The binder covered a surface of the Dehalococcoides toxin HicA that ran from a group of helices, across neighbouring strands, to an exposed loop. It was an antibody Fv, whose heavy chain (HC) lay mainly against the helices and whose light chain (LC) met the strands and loop. Every structure and every change in binding described here was predicted by computation, and none was measured.

Target sequence: MSIEKLINQIKANPNKVTEADCDKLLIASGYELRRSAGSHKVYHKANSMPITIISPKSSKYVRPEYVERMTKMLKLGE

Starting design: VH: EVQLQQSGPELVKPGASVKISCKASGYTSIVQPVNWMKQSPEKSLEWIGEIQPYSGITTDNQKFKAKATLTVDKSSSTAYMQLKSLTSEDSAVYYCARGGEFYWGQGTSVTVSS VL: DIVLTQSPASLAVSLGQRATISCRASESLLYDGDSYLQWYQQKPGQPPKVLIYAASKLASGVPARFSGSGSGTDFSLNIHPVEEDDIAMYFCQQVLKPPLTFGGGTKLEIK

The two are predicted to dock like this:
Amino acid sequence: MSIEKLINQIKANPNKVTEADCDKLLIASGYELRRSAGSHKVYHKANSMPITIISPKSSKYVRPEYVERMTKMLKLGE
Amino acid sequence: EVQLQQSGPELVKPGASVKISCKASGYTSIVQPVNWMKQSPEKSLEWIGEIQPYSGITTDNQKFKAKATLTVDKSSSTAYMQLKSLTSEDSAVYYCARGGEFYWGQGTSVTVSS
Amino acid sequence: DIVLTQSPASLAVSLGQRATISCRASESLLYDGDSYLQWYQQKPGQPPKVLIYAASKLASGVPARFSGSGSGTDFSLNIHPVEEDDIAMYFCQQVLKPPLTFGGGTKLEIK
Repeated sequence: MSIEKLINQIKANPNKVTEADCDKLLIASGYELRRSAGSHKVYHKANSMPITIISPKSSKYVRPEYVERMTKMLKLGE
Repeated sequence: EVQLQQSGPELVKPGASVKISCKASGYTSIVQPVNWMKQSPEKSLEWIGEIQPYSGITTDNQKFKAKATLTVDKSSSTAYMQLKSLTSEDSAVYYCARGGEFYWGQGTSVTVSS
Repeated sequence: DIVLTQSPASLAVSLGQRATISCRASESLLYDGDSYLQWYQQKPGQPPKVLIYAASKLASGVPARFSGSGSGTDFSLNIHPVEEDDIAMYFCQQVLKPPLTFGGGTKLEIK
């Protein structure tokens, strides 16, 4: 699946976004996973603010507010 | 490996505008921002802003908001910075950078003759 | 705006000795356990090259004689042993909060 198609799916339905989807998008955006502590995954990119993804405990989907924060920080629109 | 090719040197009169291009070759990510920096001989590097090539959304340094306009052409993988109302204080080398700090353009010298 | 103050403005170091460059931030650069400061090297006629990110993490391809230390507001770049190839300008940059800002630079020379 192309990164553009992944972005469109994430924006269309932030309630159905997996941790793997977030990881794929962040890596494509030039981030690397720098720390994983408990449920927190912190992604770093040089010349950019860090982005944190919270691993879901009882769902396969990341909570939509974290997905929406990620897309806002990546400046993907909406 | 990404290489960023910037447009060539500009020698211009005060009051003119210039448009600097920054074209990526090799691997291209539509979601990696393009950053722009100014470096004058007597000053440190200054961050002008960044543009998200996917959306066209910018984050601008307020100091340069009236001076610089950032745009992108997704189809050609080319970012642009337009500098307007040029004065001698705008004489500098301008850089674009992508993929964090690993990929920098070669720089574009802008000289505003007095 | 976060102001970065580098010192010294220039320094001369004998080959094989240690060079230490300081960078102080006007606000803490600490976020979630990491400090968001980068160090760059710039040789004449070339773009800057990142040496260190996240205050202490070595960028790919950078020799281990470069190291970064510090947290929060006070940071150092160390070069040991200094080699002739290290003659350059060095800059710190904060990447925590826009506008992204740079230190004034430090010129390293071999004496």

Binder residues are marked HC or LC, and unmarked residues belong to the target. Numbering runs sequentially along each chain and follows no antibody scheme.

Carrying HC S29R and HC I57Y, the first candidate was modelled as a much weaker binder than the starting design, which remained the running best. HC S29 in CDR-H1 had hydrogen-bonded to the backbone of A28, and HC I57 in CDR-H2 had rested against K75. Both replacements were bulkier and may have crowded the interface, but no reliable complex emerged to show this.

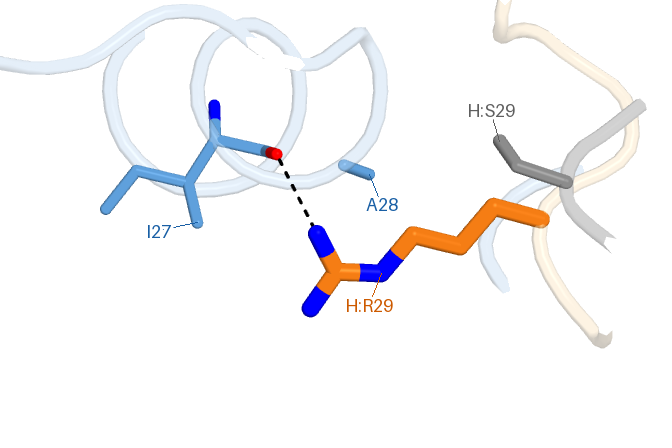
HC S29R near target I27 and A28, with the old side chain gray, the new one orange and target residues blue. Only one of the repeated predictions is pictured each time, with dashes for its possible hydrogen bonds; the text counts only contacts that most of the models share.

The candidate with HC N35G, LC D34E and LC Y36H was predicted to bind less tightly than the running best and was set aside. HC N35 had only grazed N47. In CDR-L1, however, LC D34 had formed a salt bridge with R35, and both it and LC Y36 had hydrogen-bonded to H44. A longer acid and a smaller ring might have disturbed this network, although the new pose was too uncertain to tell.

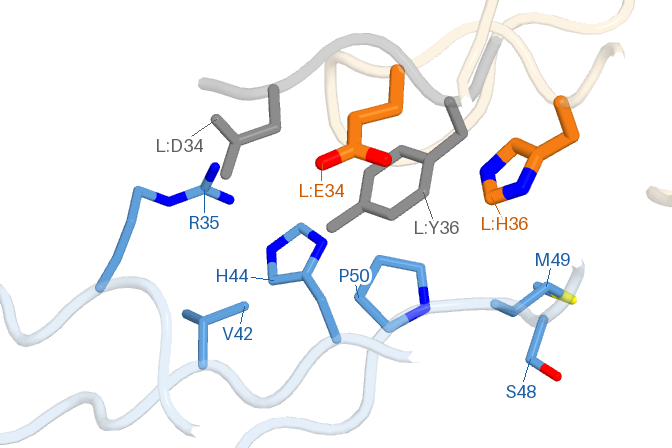
LC Y36H and LC D34E near target R35, H44 and P50.

With HC Q32T and LC Y31F, the binder was expected to bind more tightly, and both changes were kept. HC Q32 had lain against S29 and G30, whereas the shorter threonine hydrogen-bonded to the backbone of A28. LC F31 preserved the contact with P50, a nonpolar ring that needs no hydroxyl partner. Elsewhere, HC E50 gained a salt bridge with K45 and the LC V95 backbone a hydrogen bond to H44, while HC Y54 lost its bond to N8. Either change could have driven the gain.

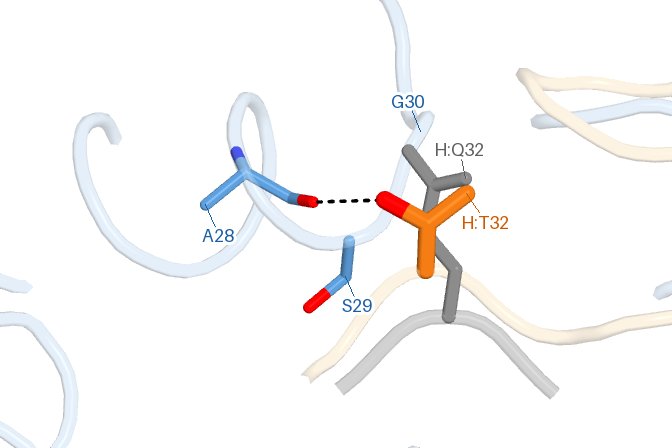
HC Q32T beside target A28, S29 and G30.

Carrying HC Y54H and LC L96D, the next candidate was computed to be a far weaker binder than the running best and was dropped. HC Y54 in CDR-H2 had covered E4, I7 and L76, and LC L96 in CDR-L3 had touched P50. No dependable pose was obtained, but both changes put more polar groups against largely nonpolar partners, a plausible cost.

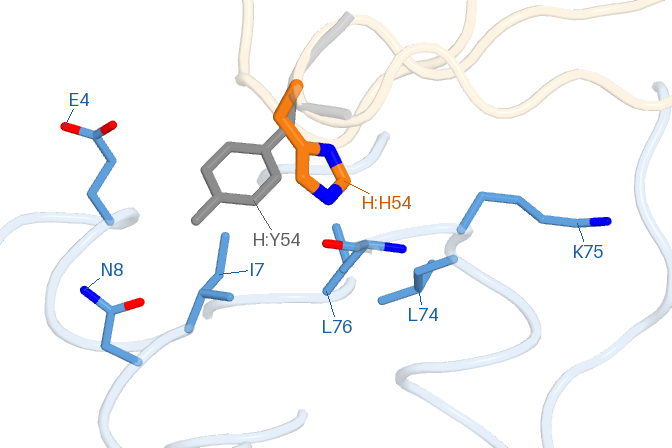
HC Y54H near target E4, I7 and L76, with the variant laid onto the earlier design's pose.

Pairing HC Y54H with LC L96F gave a candidate predicted to bind much less tightly, and it too was discarded without a trustworthy pose. Keeping a hydrophobic residue at the position facing P50 did not rescue it. Suspicion therefore fell on the shared histidine, though the phenylalanine might also have been too large.

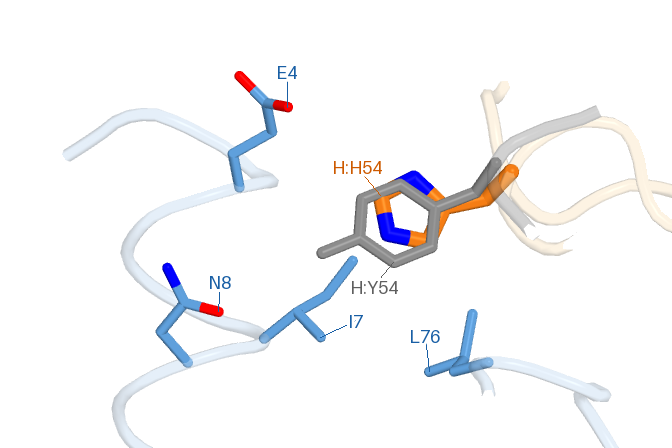
HC Y54H laid onto the earlier design's pose, beside target E4, I7, N8 and L76.

With LC Y36F and LC L96G, the binder was expected to bind less tightly, so neither was kept. The ring at LC 36 exchanged its contact with H44 for one with S48 while staying against P50. Glycine gave up the leucine's contact with P50 and only brushed M49. The HC E50 salt bridge with K45 also disappeared, suggesting that the effects spread beyond the loop.

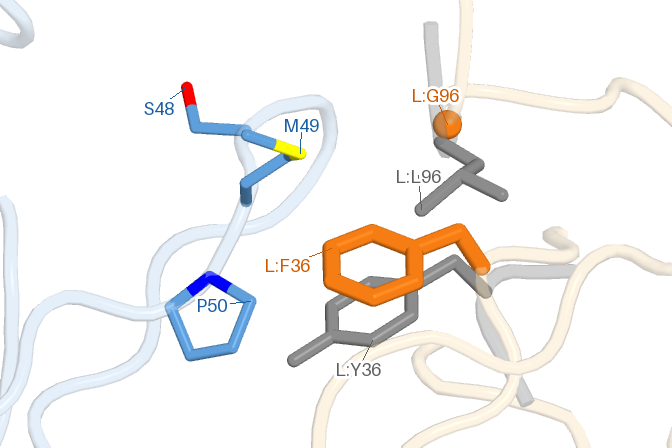
LC Y36F and LC L96G near target S48, M49 and P50, with the old binder laid onto the new pose.

Carrying HC Y54F and HC E101Q, the binder was modelled as weaker than the running best, which stood. HC F54 still covered I7 and L76 but no longer reached E4. In CDR-H3, HC Q101 traded the glutamate's contact with A46 for a hydrogen bond to N47. That bond may not have made up for the contacts lost, which again included the salt bridge to K45.

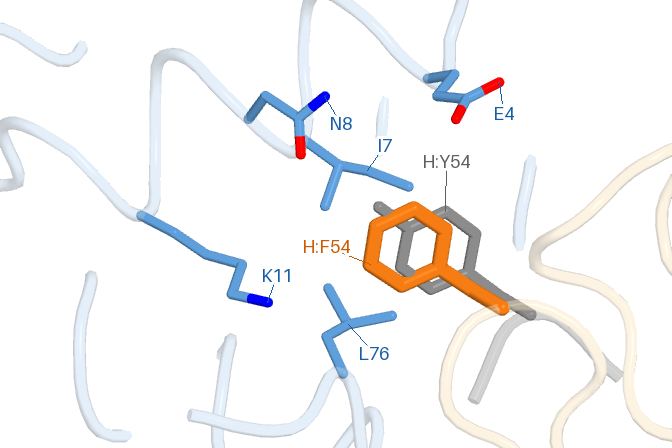
HC Y54F beside target E4, I7 and L76.

The candidate with HC F102Y, LC P98A and LC L100G was predicted to bind more tightly and became the running best. HC Y102 skimmed E32, where phenylalanine had made no lasting contact, and the faint contact at LC 98 moved from M49 to N47. LC L100 had leaned against N47, but glycine hydrogen-bonded to it through the backbone. Removing bulk may have let this polar side chain reach the CDR-L3 main chain, although the three changes were not separated.

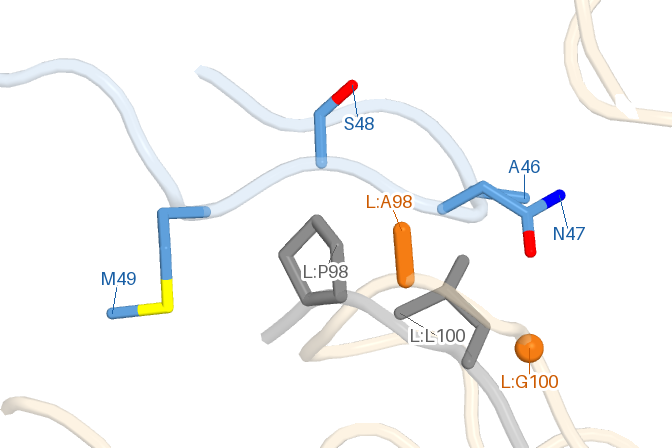
LC L100G and LC P98A beside target A46, N47, S48 and M49.

With HC Y54W and LC L96S, the binder was expected to bind less tightly, and the pair was rejected. Tryptophan added E4 to the tyrosine's contacts with I7 and L76. Serine, however, made only slight contact with M49, where leucine had covered both M49 and P50. Lost hydrophobic contact on the loop was a reasonable explanation, though the larger ring could also have contributed.

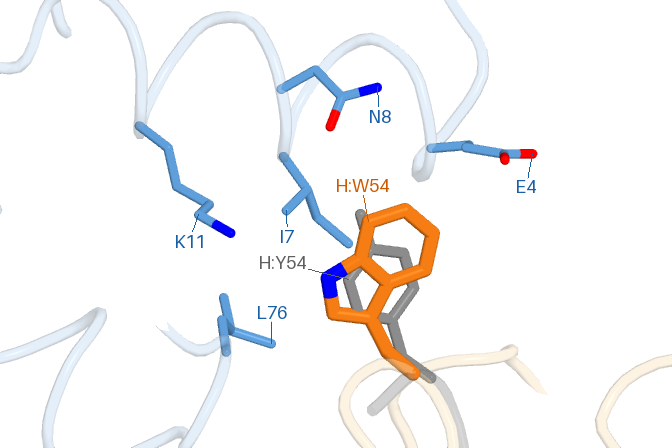
HC Y54W near target E4, I7 and L76.

Carrying HC E101P and LC A59Q, the binder was computed to be stronger than the running best, and both changes were retained. HC E101 had by then been touching A46 and hydrogen-bonding to N47, yet proline made no persistent contact. Neither residue at LC 59, in CDR-L2, engaged the target. The contacts did not explain the gain; proline might have stiffened CDR-H3 in a useful shape.

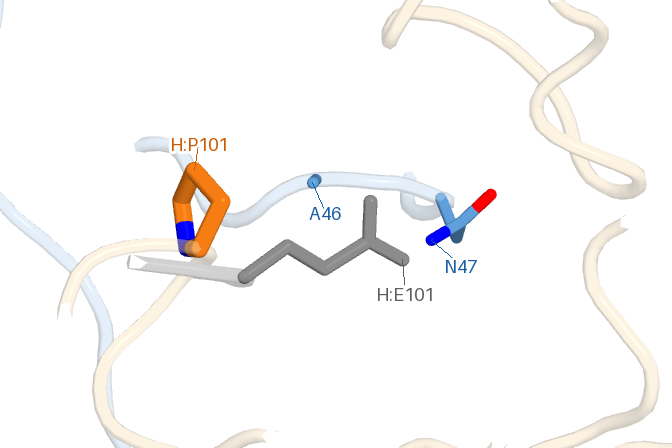
HC E101P near target A46 and N47.

The candidate with HC Y54F, HC S55K and HC G100D was predicted to bind far less tightly and was abandoned. Phenylalanine kept the contacts with I7 and L76. Lysine gave up the serine's hydrogen bond to the K75 backbone and brought a positive charge close to K11. Aspartate, replacing a glycine that scarcely met G30, formed a salt bridge with R34 but also approached the acidic E32. Repulsion at both sites may have outweighed the new bridge.

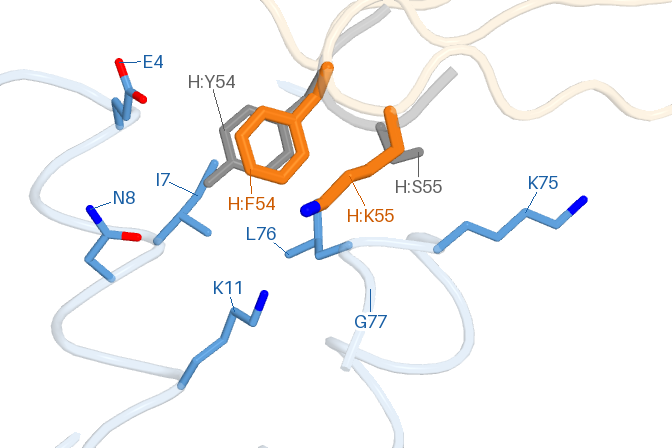
HC Y54F and HC S55K near target I7, K11, K75 and L76.

With HC I57V and LC Y36R, the binder was expected to bind less tightly, and the running best was unchanged. Valine still touched K75. Arginine replaced the tyrosine's close fit against H44 and P50 with hydrogen bonds to H44 and the backbones of K45 and S48, while LC V95 lost its hold on H44. The added polar bonds were apparently a poor exchange for these contacts.

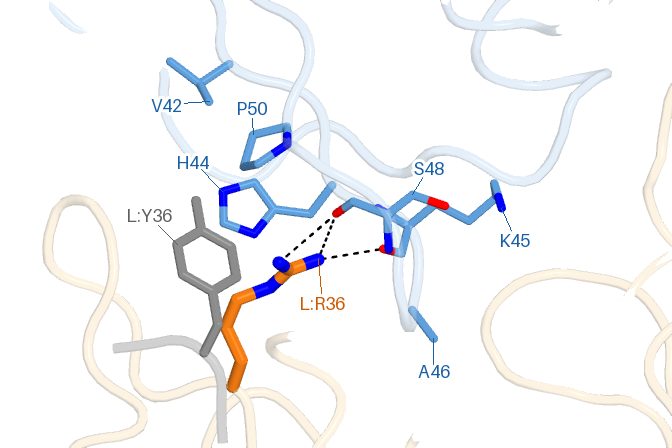
LC Y36R among target H44, K45, S48 and P50.

Carrying HC Y102A, LC Y53W and LC G100R, the binder was modelled as much weaker, and all three were discarded. HC Y102 had had no stable partner, the framework residue LC Y53 had lain against R34, and LC G100 had bonded to N47. Arginine in place of glycine might have crowded N47, but without a credible pose the cause remained open.

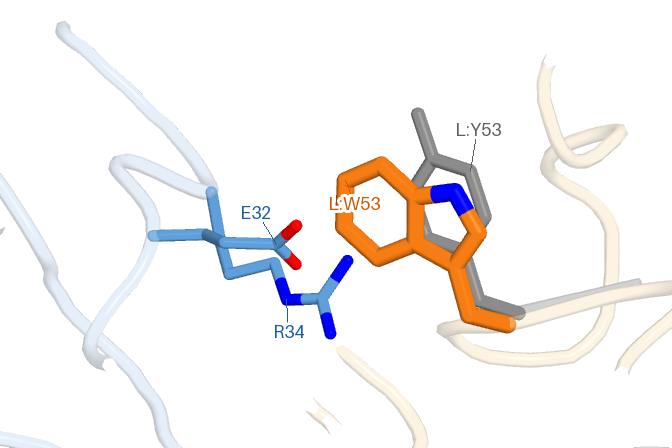
LC Y53W near target E32 and R34, with the variant laid onto the earlier design's pose.

The candidate with HC Q52N, HC Y54H and LC V95L was predicted to bind much less tightly and was not pursued. Asparagine retained the hydrogen bond to the L74 backbone but lost contact with K75. Histidine hardly reached I7 and L76, consistent with the earlier suspicion that it covered this patch poorly. LC L95 stayed against H44 and A46 but lost the main-chain hydrogen bond to N47.

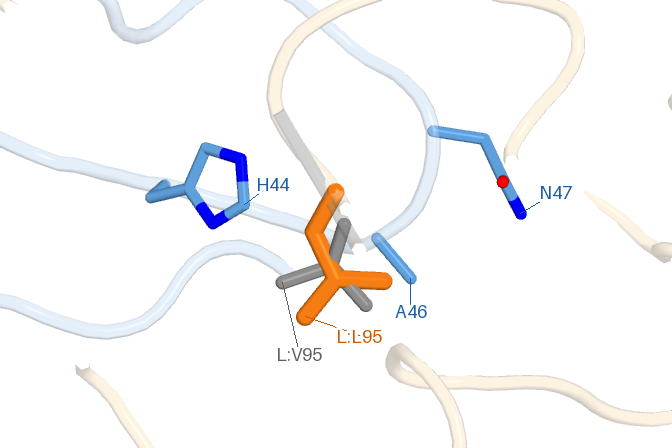
LC V95L beside target H44, A46 and N47.

With LC Y53H and LC L96I, the binder was expected to bind about as tightly, so the running best stayed in place. Histidine kept the contact with R34 and added a hydrogen bond to it. Isoleucine covered M49 and P50 as leucine had. Both positions appeared to tolerate these replacements, unless opposing effects cancelled.

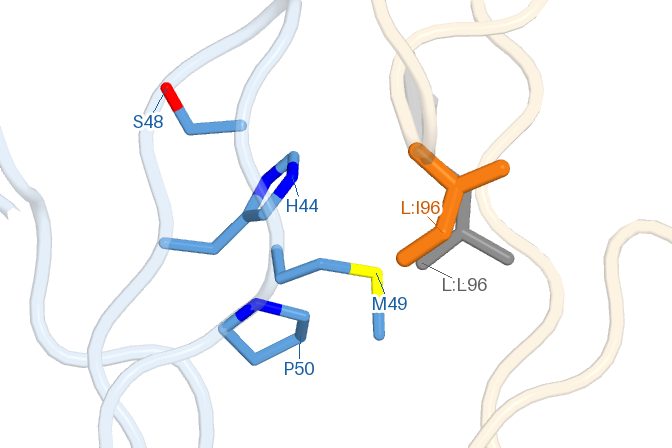
LC L96I against target M49 and P50.

Carrying HC V31I and LC Y36F, the binder was computed to be weaker, and neither change was adopted. Isoleucine added L25 and L76 to the valine's contacts with I3, A28 and S29, while phenylalanine stayed against H44 and P50. The contacts offered no clear explanation. LC Y36F had now appeared in two losing candidates, so the hydroxyl may have mattered, although isoleucine could also have overfilled its site.

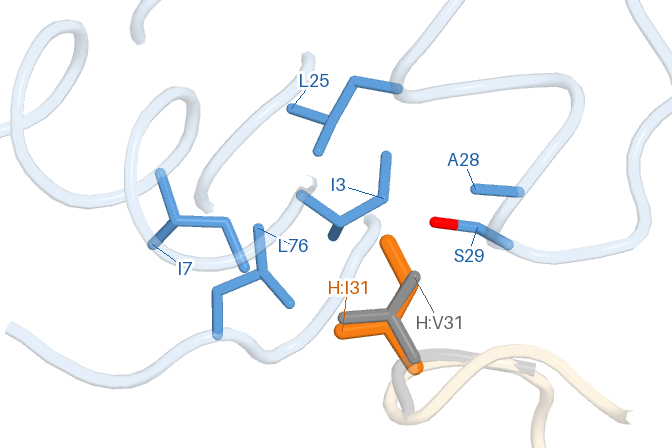
HC V31I among target I3, L25, A28, S29 and L76.

The candidate with HC Q52E, HC S55Y and LC F31E was predicted to bind far less tightly and was rejected. It adopted a different pose. The two HC positions lost their hydrogen bonds to the L74 and K75 backbones and instead met I54, R63 and Y66. LC E31 left M49 and P50 for a salt bridge with R35. The replaced residues had perhaps helped fix the original orientation.

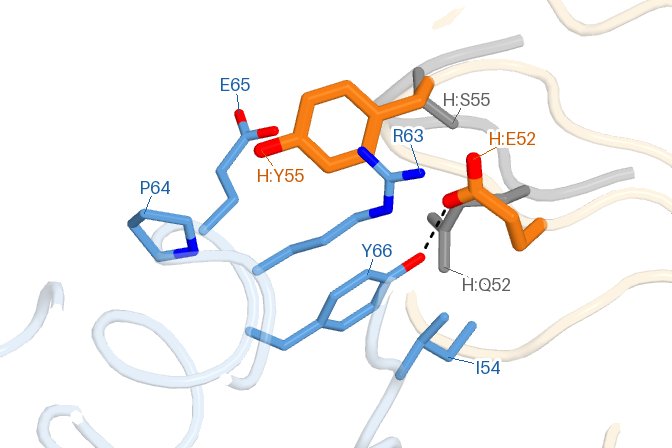
HC S55Y and HC Q52E near target I54, R63 and Y66, with the old binder laid onto the new pose.

With HC Y102W and LC G33V, the binder was expected to bind more tightly, and both changes were kept. Tryptophan reached A46, where tyrosine had made no lasting contact, and valine lay against R35, which glycine had only brushed. LC Q93 gained a hydrogen bond to N47, while the backbone bonds from LC D32 to R35 and from LC G100 to N47 were lost. Filling space at the two sites plausibly outweighed those losses.

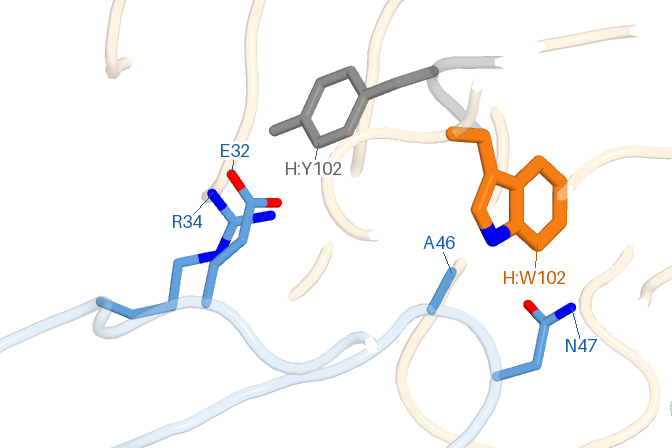
HC Y102W near target E32, R34, A46 and N47.

This last candidate was the best overall, with a confidently modelled interface and far stronger predicted binding than the starting design. It carried HC Q32T, E101P and F102W together with LC Y31F, G33V, A59Q, P98A and L100G.

Final design: VH: EVQLQQSGPELVKPGASVKISCKASGYTSIVTPVNWMKQSPEKSLEWIGEIQPYSGITTDNQKFKAKATLTVDKSSSTAYMQLKSLTSEDSAVYYCARGGPWYWGQGTSVTVSS VL: DIVLTQSPASLAVSLGQRATISCRASESLLFDVDSYLQWYQQKPGQPPKVLIYAASKLQSGVPARFSGSGSGTDFSLNIHPVEEDDIAMYFCQQVLKAPGTFGGGTKLEIK

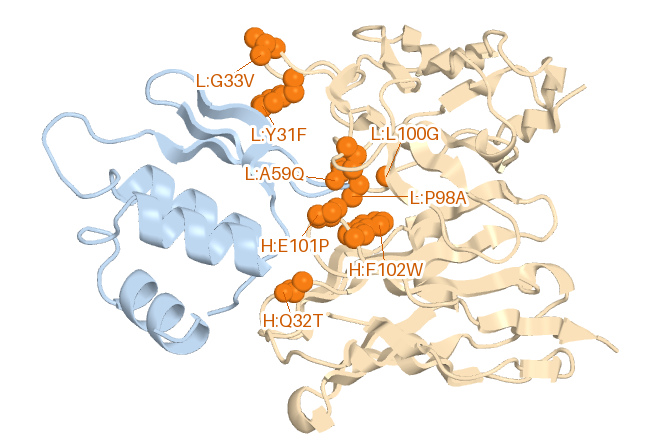
The final complex, with the target pale blue, the binder pale orange and side chains that differ from the start shown as orange spheres.

Because changes always came in groups, the preferences at single positions were inferences. On the helical side, the predictions favored tyrosine at HC 54 over I7 and L76, with valine at HC 31 against I3. They also favored uncharged polar residues that bonded to the target backbone: HC T32 to A28, HC Q52 to L74 and HC S55 to K75.

On the strands and loop, they favored acids facing basic residues, with HC E50 at K45 and LC D32 and LC D34 at R35, flanked by LC V33. The stretch from H44 to P50 suited phenylalanine at LC 31, tyrosine at LC 36, leucine or isoleucine at LC 96, and proline followed by tryptophan at HC 101 and 102. LC Q93 and the LC V95 backbone held N47, with glycine nearby at LC 100.

The predictions argued against histidine at HC 54, replacing LC Y36, small or charged residues facing M49 and P50, and like charges near K11 or E32. An extra hydrogen bond or salt bridge was no assurance of better predicted binding when it displaced a well-fitted contact.